Researcher: What is the starting design, and how does it sit on its target, an OmpR/PhoB-type domain-containing protein from Streptomyces?

Target: MRYAILGITQAEDDQGTVIPVGGPHVRALLTALALRPGRVTAPETSIDEVWSDAPPQDAPAALQALVGRLRRTVGRDAIVSAPGGYRLTATEDDVDLFVFERLVREGTTALDRGDPATPATPPPPATPPPPQHPNPQTAPATSAPASHPS

Starting minibinder: MRRRRRGDPGPNRAELREILRIFQRLLSLFRERLPAYARGGEDGSPHYRRAFRLYQIAQYQVERLERILRRA

Co-folded model of the target and the binder:
Amino acid sequence: MRYAILGITQAEDDQGTVIPVGGPHVRALLTALALRPGRVTAPETSIDEVWSDAPPQDAPAALQALVGRLRRTVGRDAIVSAPGGYRLTATEDDVDLFVFERLVREGTTALDRGDPATPATPPPPATPPPPQHPNPQTAPATSAPASHPS
Amino acid sequence: MRRRRRGDPGPNRAELREILRIFQRLLSLFRERLPAYARGGEDGSPHYRRAFRLYQIAQYQVERLERILRRA
């Protein structure tokens, strides 16, 4: 199982078939676990990364429900309950962000050996220029006007 | 005229072209994926900032490689 967390979070099976992860909170949970592949993520960390400043009334119960939904999507063995929280069964090579980070680092290092006078990487801007993409929807489904979990 | 050179001689032109292809592929993937961050409202998140930095580095290296390969 591979995980794409660059862009809209999704999984991919061993045959390369995309497995959509339904619901923005379930995708946020998968992203939180995939940022720490093979490591236990504390429930408080998962709650903070899924809901930020707007946790539900019973956040631990809501998290447990999200874990159940995620297991149904990516497989029961993909998400392990452990002392101190939950762990995604993965390595960095299973997560697109970390694969790309490694390829950029390795390519930059090889190039710098051949051109040491040029700066290795550009200095970071004071703030990253935002992609100039409008919010995709003001009310995409409008099926639940008061609903905000998506 | 003998000049002492320091360090690894670095990649040859064929290796530089291969590195360029890798970065061009990464740019293509980042360009495809980054607009979806904005659609999801995640453009301020830590992993978005990390991905955007990788995109900036890849752009820089492509421009650098294109200049190097044009000179010969």

Modeller: All structures and outcomes here are computed predictions, with no binding measurements behind them. The binder uses two helices. Its Phe23, Leu26, Phe30, Leu54 and Ile57 cover a hydrophobic patch formed by target Leu6, Phe100, Leu103 and Val104. Its second helix also runs along the target's proline-rich tail. Each design mutates the binder and is compared with the incumbent, the best so far.

Researcher: What about p.Phe30Leu with p.Leu54Phe? Phe30 rests on target Leu6 and Phe100, and Leu54 on target Glu101 and Val104.

Modeller: The pair is predicted to be very harmful. Leu30 loses target Leu6, while Phe54 adds Leu97 and Phe100. The binder moves, and its Arg64 loses the salt bridge to target Asp112. Relocating the ring may disturb the fit, though neither mutation can be blamed alone.

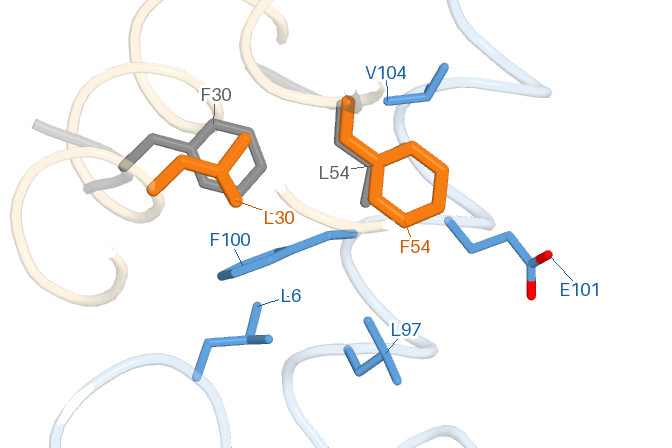
Binder p.Phe30Leu and p.Leu54Phe near target Leu6, Leu97, Phe100, Glu101 and Val104, with old side chains gray, new ones orange and target residues blue. These views use one predicted model apiece and draw its polar contacts as dashes; a bond that most other predictions lack is treated as absent in the text.

Researcher: Binder Ile19 just grazes target Gly107 and Ala110. How does p.Ile19Phe fare?

Modeller: It is probably harmful in the model. The ring makes fuller contact with both, but the binder repositions and its Arg53 leaves target Pro124. Extra bulk against these small residues may be hard to accommodate.

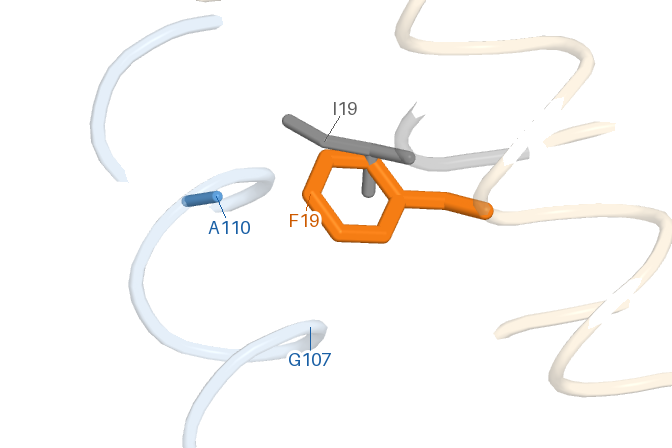
Binder p.Ile19Phe beside target Gly107 and Ala110.

Researcher: And p.Ile19Val, at that same lightly touching position?

Modeller: It underperforms in silico. Val19 contacts only target Gly107, and binder Pro11 slides from target Ala110 to Gly114. With larger and smaller replacements both looking unfavorable, isoleucine may be about the size that fits.

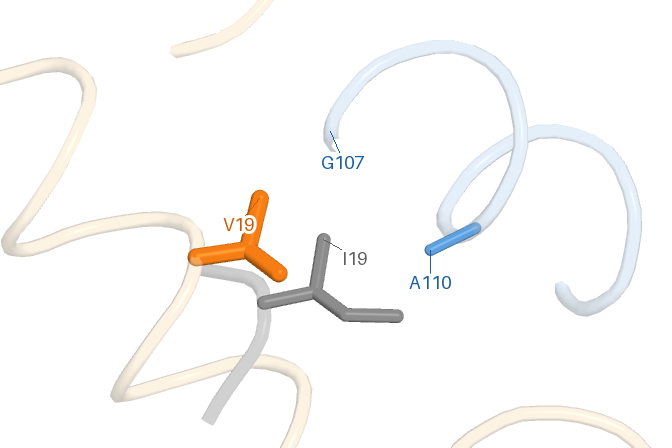
Binder p.Ile19Val beside target Gly107 and Ala110.

Researcher: What of p.Asp8Glu with p.Arg39Lys? Asp8 brushes target Arg113, and Arg39 brushes target Ile8.

Modeller: Together they are predicted to be harmless, with no gain to displace the incumbent. Neither new residue holds a contact. Both keep their charge at the interface's edge, which probably explains the tolerance.

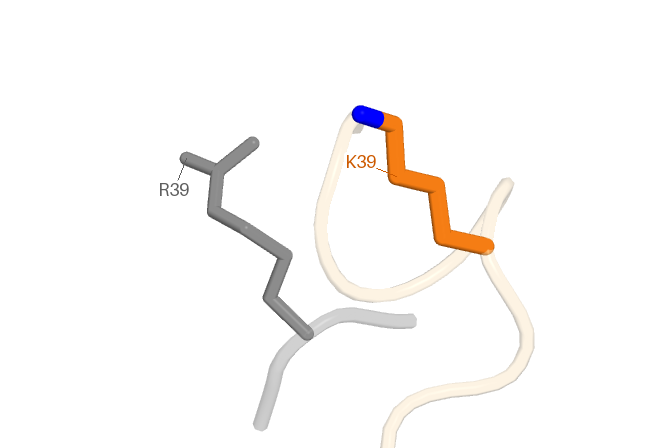
Binder p.Arg39Lys, with the old binder overlaid on the new pose and no target residue close enough to draw.

Researcher: And p.Pro9Leu with p.Leu26Ile? Pro9 skims target Arg113 and Gly114, while Leu26 lies against target Phe100 and Leu103.

Modeller: This design is predicted to impair binding. Leu9 skims only target Arg113, and Ile26 keeps Phe100 but loses Leu103. Branching nearer the backbone may fit the patch less well, although removing the loop proline could also matter.

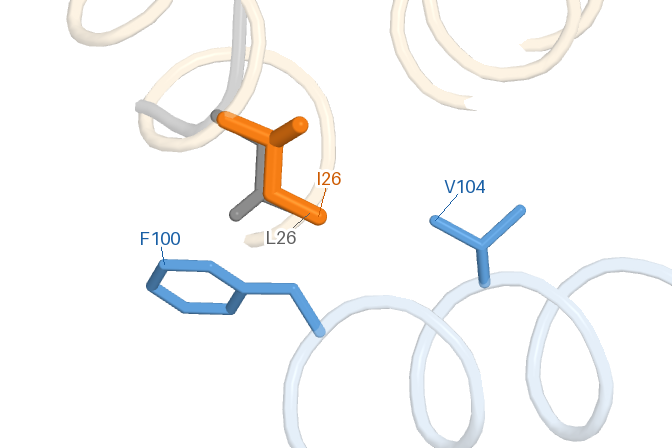
Binder p.Leu26Ile near target Phe100 and Val104, with the old binder overlaid on the new pose.

Researcher: Binder Leu29 touches target Phe100, and Phe52 touches target Pro129. What happens with p.Leu29Asn and p.Phe52His?

Modeller: The combination underperforms in silico. Both positions lose their hold on the target. More polar side chains plausibly suit these nonpolar partners poorly, but their separate effects are unknown.

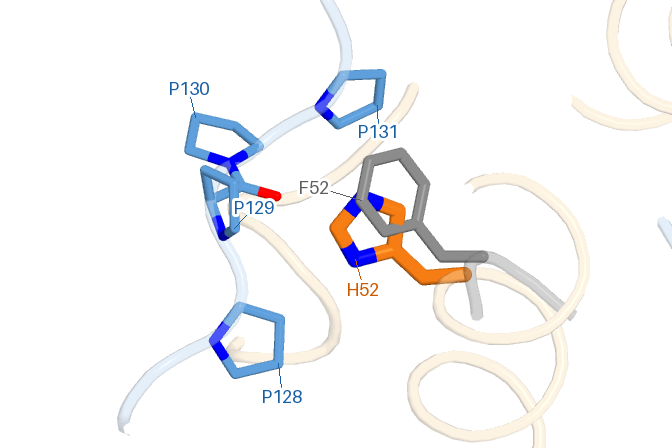
Binder p.Phe52His beside target Pro128 through Pro131.

Researcher: What about p.Tyr60His? Tyr60 hydrogen-bonds to the backbone of target Pro119 and leans on Thr121 and Pro122.

Modeller: The model predicts a large impairment of binding. His60 keeps none of those contacts. It is probably too short to replace the hydroxyl's bond, and it offers the tail a smaller ring.

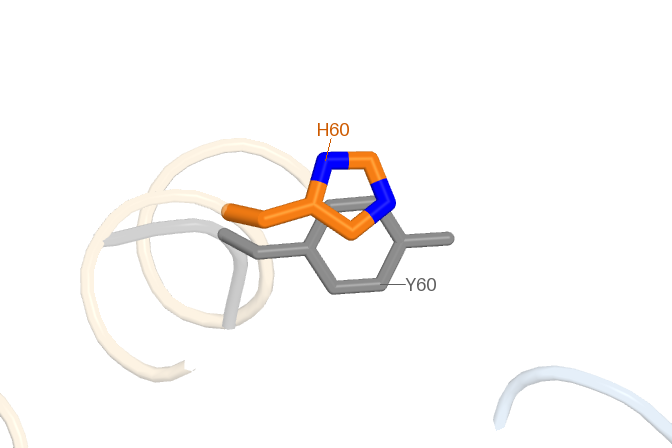
Binder p.Tyr60His, with the old binder overlaid on the new pose and no target residue close enough to draw.

Researcher: Binder Arg64 forms salt bridges with target Asp112 and Asp115, bonds to the Asp115 backbone, and touches Leu111 and Thr118. How does p.Arg64Lys do?

Modeller: It underperforms badly in silico. Lys64 still touches target Asp115 and Thr118, but the salt bridges and backbone bond disappear. Charge alone seems insufficient: arginine's broad guanidinium group can engage several acceptors at once.

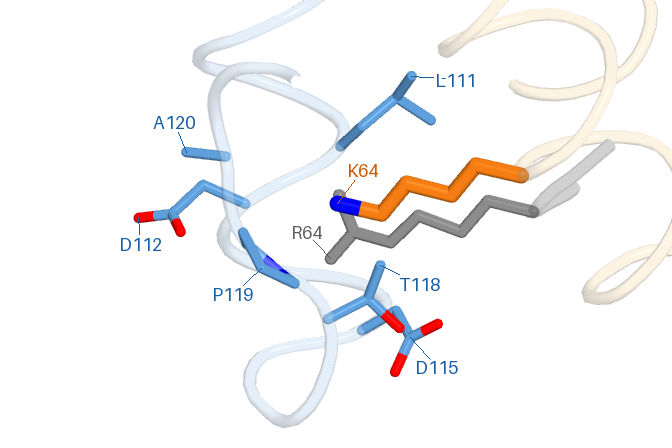
Binder p.Arg64Lys among target Leu111, Asp112, Asp115 and Thr118 through Ala120.

Researcher: And p.Leu29Tyr, where the leucine touches only target Phe100?

Modeller: That is predicted to improve binding, and it becomes the incumbent. Tyr29 keeps target Phe100, reaches Leu6 and hydrogen-bonds to Asp96. A ring tipped with a hydroxyl appears to suit this spot, where a hydrophobic patch meets an acidic residue.

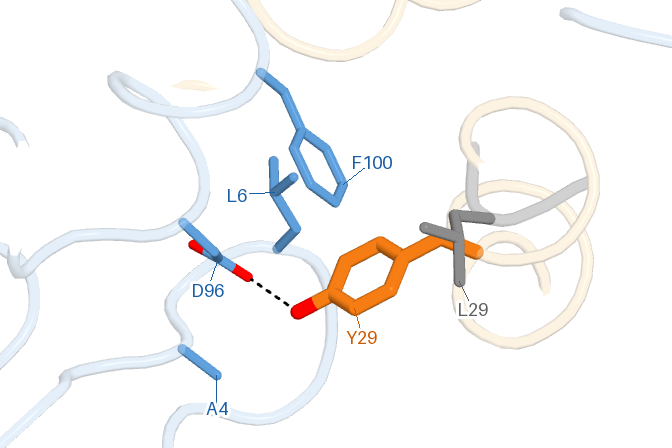
Binder p.Leu29Tyr near target Ala4, Leu6, Asp96 and Phe100.

Researcher: With Tyr29 carried forward, what does p.Ile22Tyr do? Ile22 has no lasting target contact.

Modeller: The mutation is predicted to be harmful. Tyr22 touches target Leu103 and bonds to its backbone, but binder Arg64 loses its salt bridge to target Asp115. The new contact may come at the expense of a more valuable one.

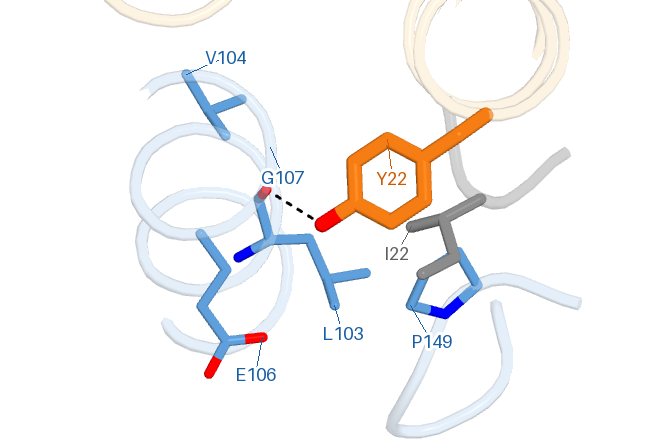
Binder p.Ile22Tyr near target Leu103, Val104, Glu106 and Gly107.

Researcher: What about p.Arg64Ile? In this incumbent, Arg64 pairs with both target aspartates and bonds to the backbone of Asp115 and Ala120.

Modeller: It is predicted to be severely harmful. The model cannot place the binder with confidence, so there are no new contacts to describe. Isoleucine presumably fails because it has neither the charge nor the hydrogen-bond donors for this acidic site.

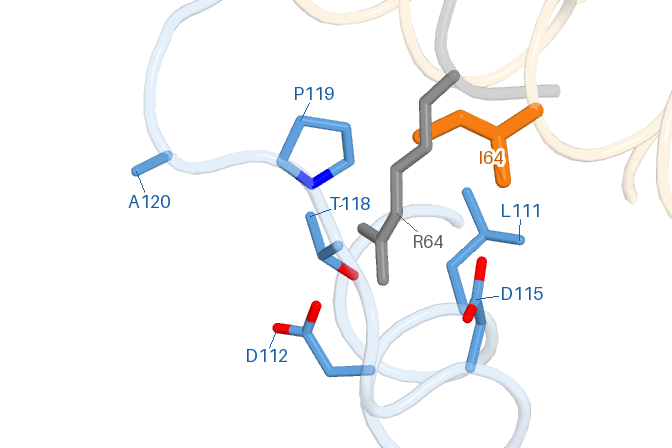
Binder p.Arg64Ile with target Leu111, Asp112, Asp115 and Thr118 through Ala120.

Researcher: Binder Arg25 makes no persistent contact with the target. How does p.Arg25Ala compare?

Modeller: In silico it is level with the incumbent, which stays. Ala25 also sits clear of the target, so this side chain seems dispensable, even though the binder moves and its Tyr60 loses target Thr121.

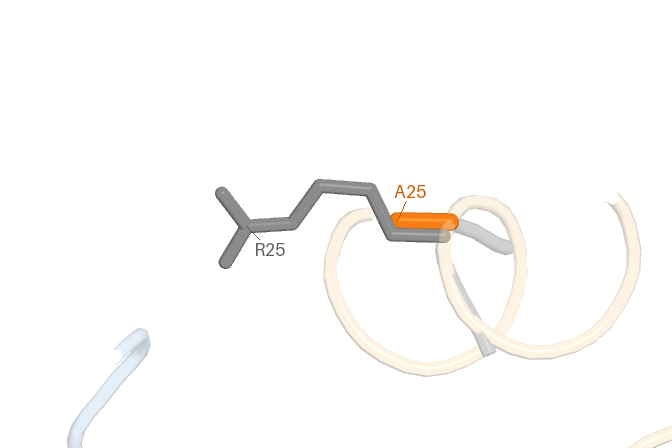
Binder p.Arg25Ala, with the old binder overlaid on the new pose and no target residue close enough to draw.

Researcher: And p.Ala38Arg, at another position without a regular target partner?

Modeller: The prediction is neutral, and the mutation is not kept. Arg38 finds no partner either, so its charge probably just faces solvent.

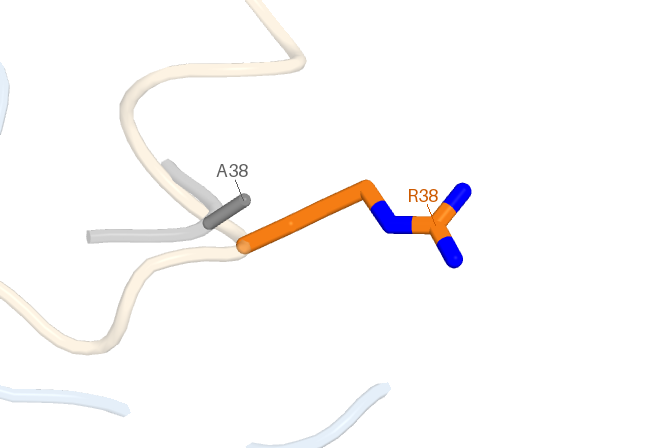
Binder p.Ala38Arg, with the old binder overlaid on the new pose and no target residue close enough to draw.

Researcher: What of p.Tyr29Met? Tyr29 contacts target Leu6 and Phe100 and bonds to Asp96.

Modeller: That design underperforms by a wide margin in silico. Met29 retains only target Phe100, as leucine did. This suggests that tyrosine's advantage comes from reaching Leu6 and Asp96, though it does not separate the ring's role from the hydroxyl's.

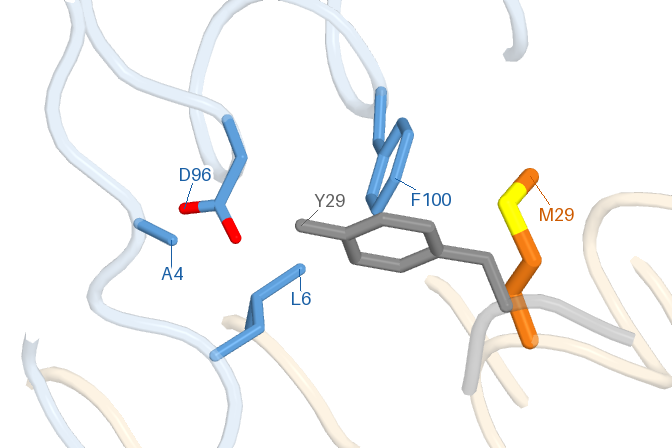
Binder p.Tyr29Met near target Ala4, Leu6, Asp96 and Phe100.

Researcher: How about p.Pro35Arg with p.Gly40Leu? Neither original residue reliably touches the target.

Modeller: Predicted binding is greatly impaired. Arg35 has no partner, Leu40 meets target Ile8, and binder His47 loses target Leu35. The contacts do little to explain so large a drop. Replacing proline and glycine together might alter the binder's backbone.

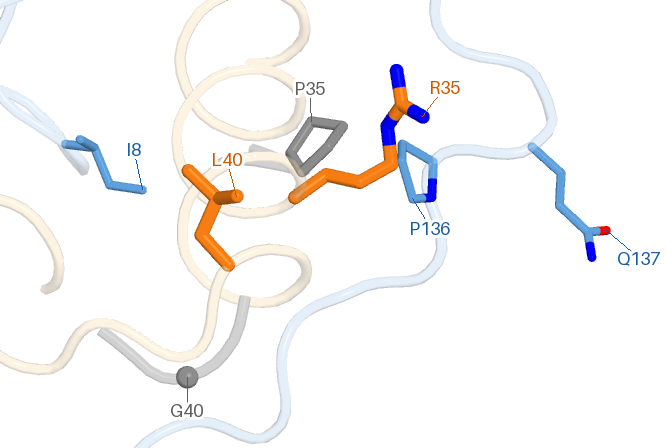
Binder p.Pro35Arg and p.Gly40Leu with target Ile8, Pro136 and Gln137.

Researcher: And p.Ile22Phe with p.Arg49His? Ile22 has no firm contact, while Arg49 rests on target Pro128.

Modeller: These are predicted to be strongly harmful together. Phe22 reaches target Leu103, but His49 lets go of the tail, and binder Tyr29 loses its packing against target Asp96. As with Tyr22, a ring here accompanies losses elsewhere, though His49 may share the responsibility.

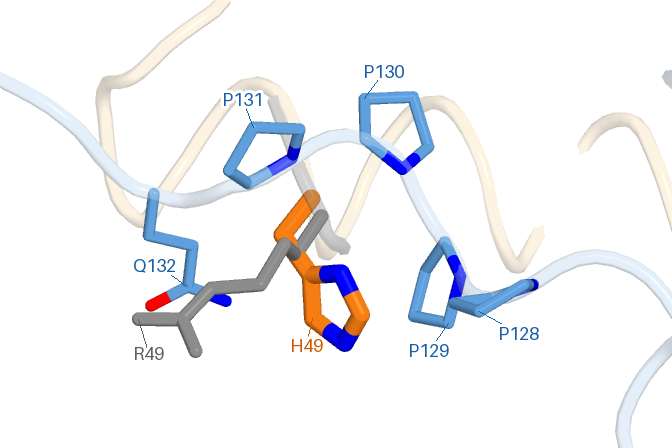
Binder p.Arg49His beside target Pro128 through Gln132.

Researcher: What about p.Tyr37Met with p.Gly40Leu? Tyr37 touches target Leu6 and Gly7 and bonds to the Gly7 backbone, while Gly40 has no partner.

Modeller: The pair outperforms the incumbent in silico and replaces it. Met37 keeps both contacts without the hydrogen bond, and Leu40 only grazes target Ile8. The binder resettles, its His47 meeting target Thr31 and its Phe52 meeting target Pro131. Flexible methionine may permit that adjustment, but neither mutation appears alone, and Leu40 also features in a design that fares poorly.

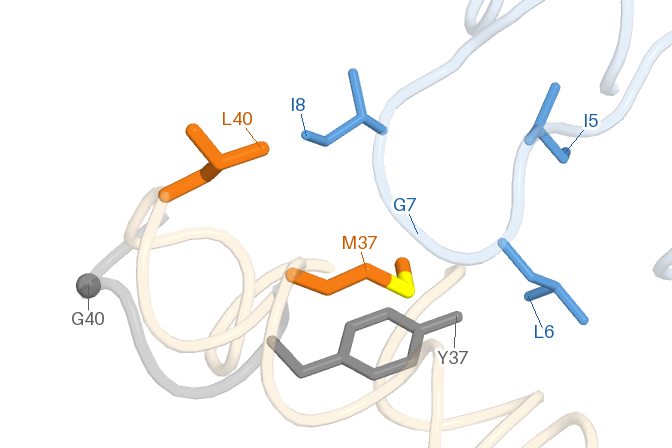
Binder p.Tyr37Met and p.Gly40Leu beside target Ile5 through Ile8, with the old binder overlaid on the new pose.

Researcher: Which design is best overall?

Modeller: The one carrying p.Leu29Tyr, p.Tyr37Met and p.Gly40Leu. It far outperforms the starting design in silico, and its interface is modelled with confidence.

Final minibinder: MRRRRRGDPGPNRAELREILRIFQRLLSYFRERLPAMARLGEDGSPHYRRAFRLYQIAQYQVERLERILRRA

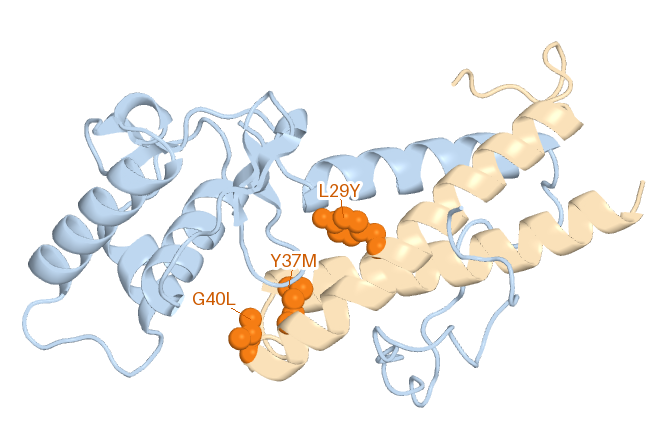
The final complex, with the target pale blue, the binder pale orange and side chains that differ from the start as orange spheres.

Researcher: So what does this target want from a binder?

Modeller: The predictions favor hydrophobic cover over target Leu6, Phe100, Leu103 and Val104, supplied by binder Phe23, Leu26, Phe30, Leu54 and Ile57. At its edge, they favor tyrosine at binder position 29, reaching target Asp96. They also favor arginine at 64 for target Asp112 and Asp115, and tyrosine at 60 for the tail around target Pro119. Binder Met37 and Leu40 are favored as a pair, while positions 25 and 38 appear tolerant.

The predictions argue against replacing binder Arg64 or Tyr60, even with similar residues, and against resizing Ile19, putting rings at 22, or swapping the residues at 30 and 54. An added contact is a poor bargain when the established ones loosen.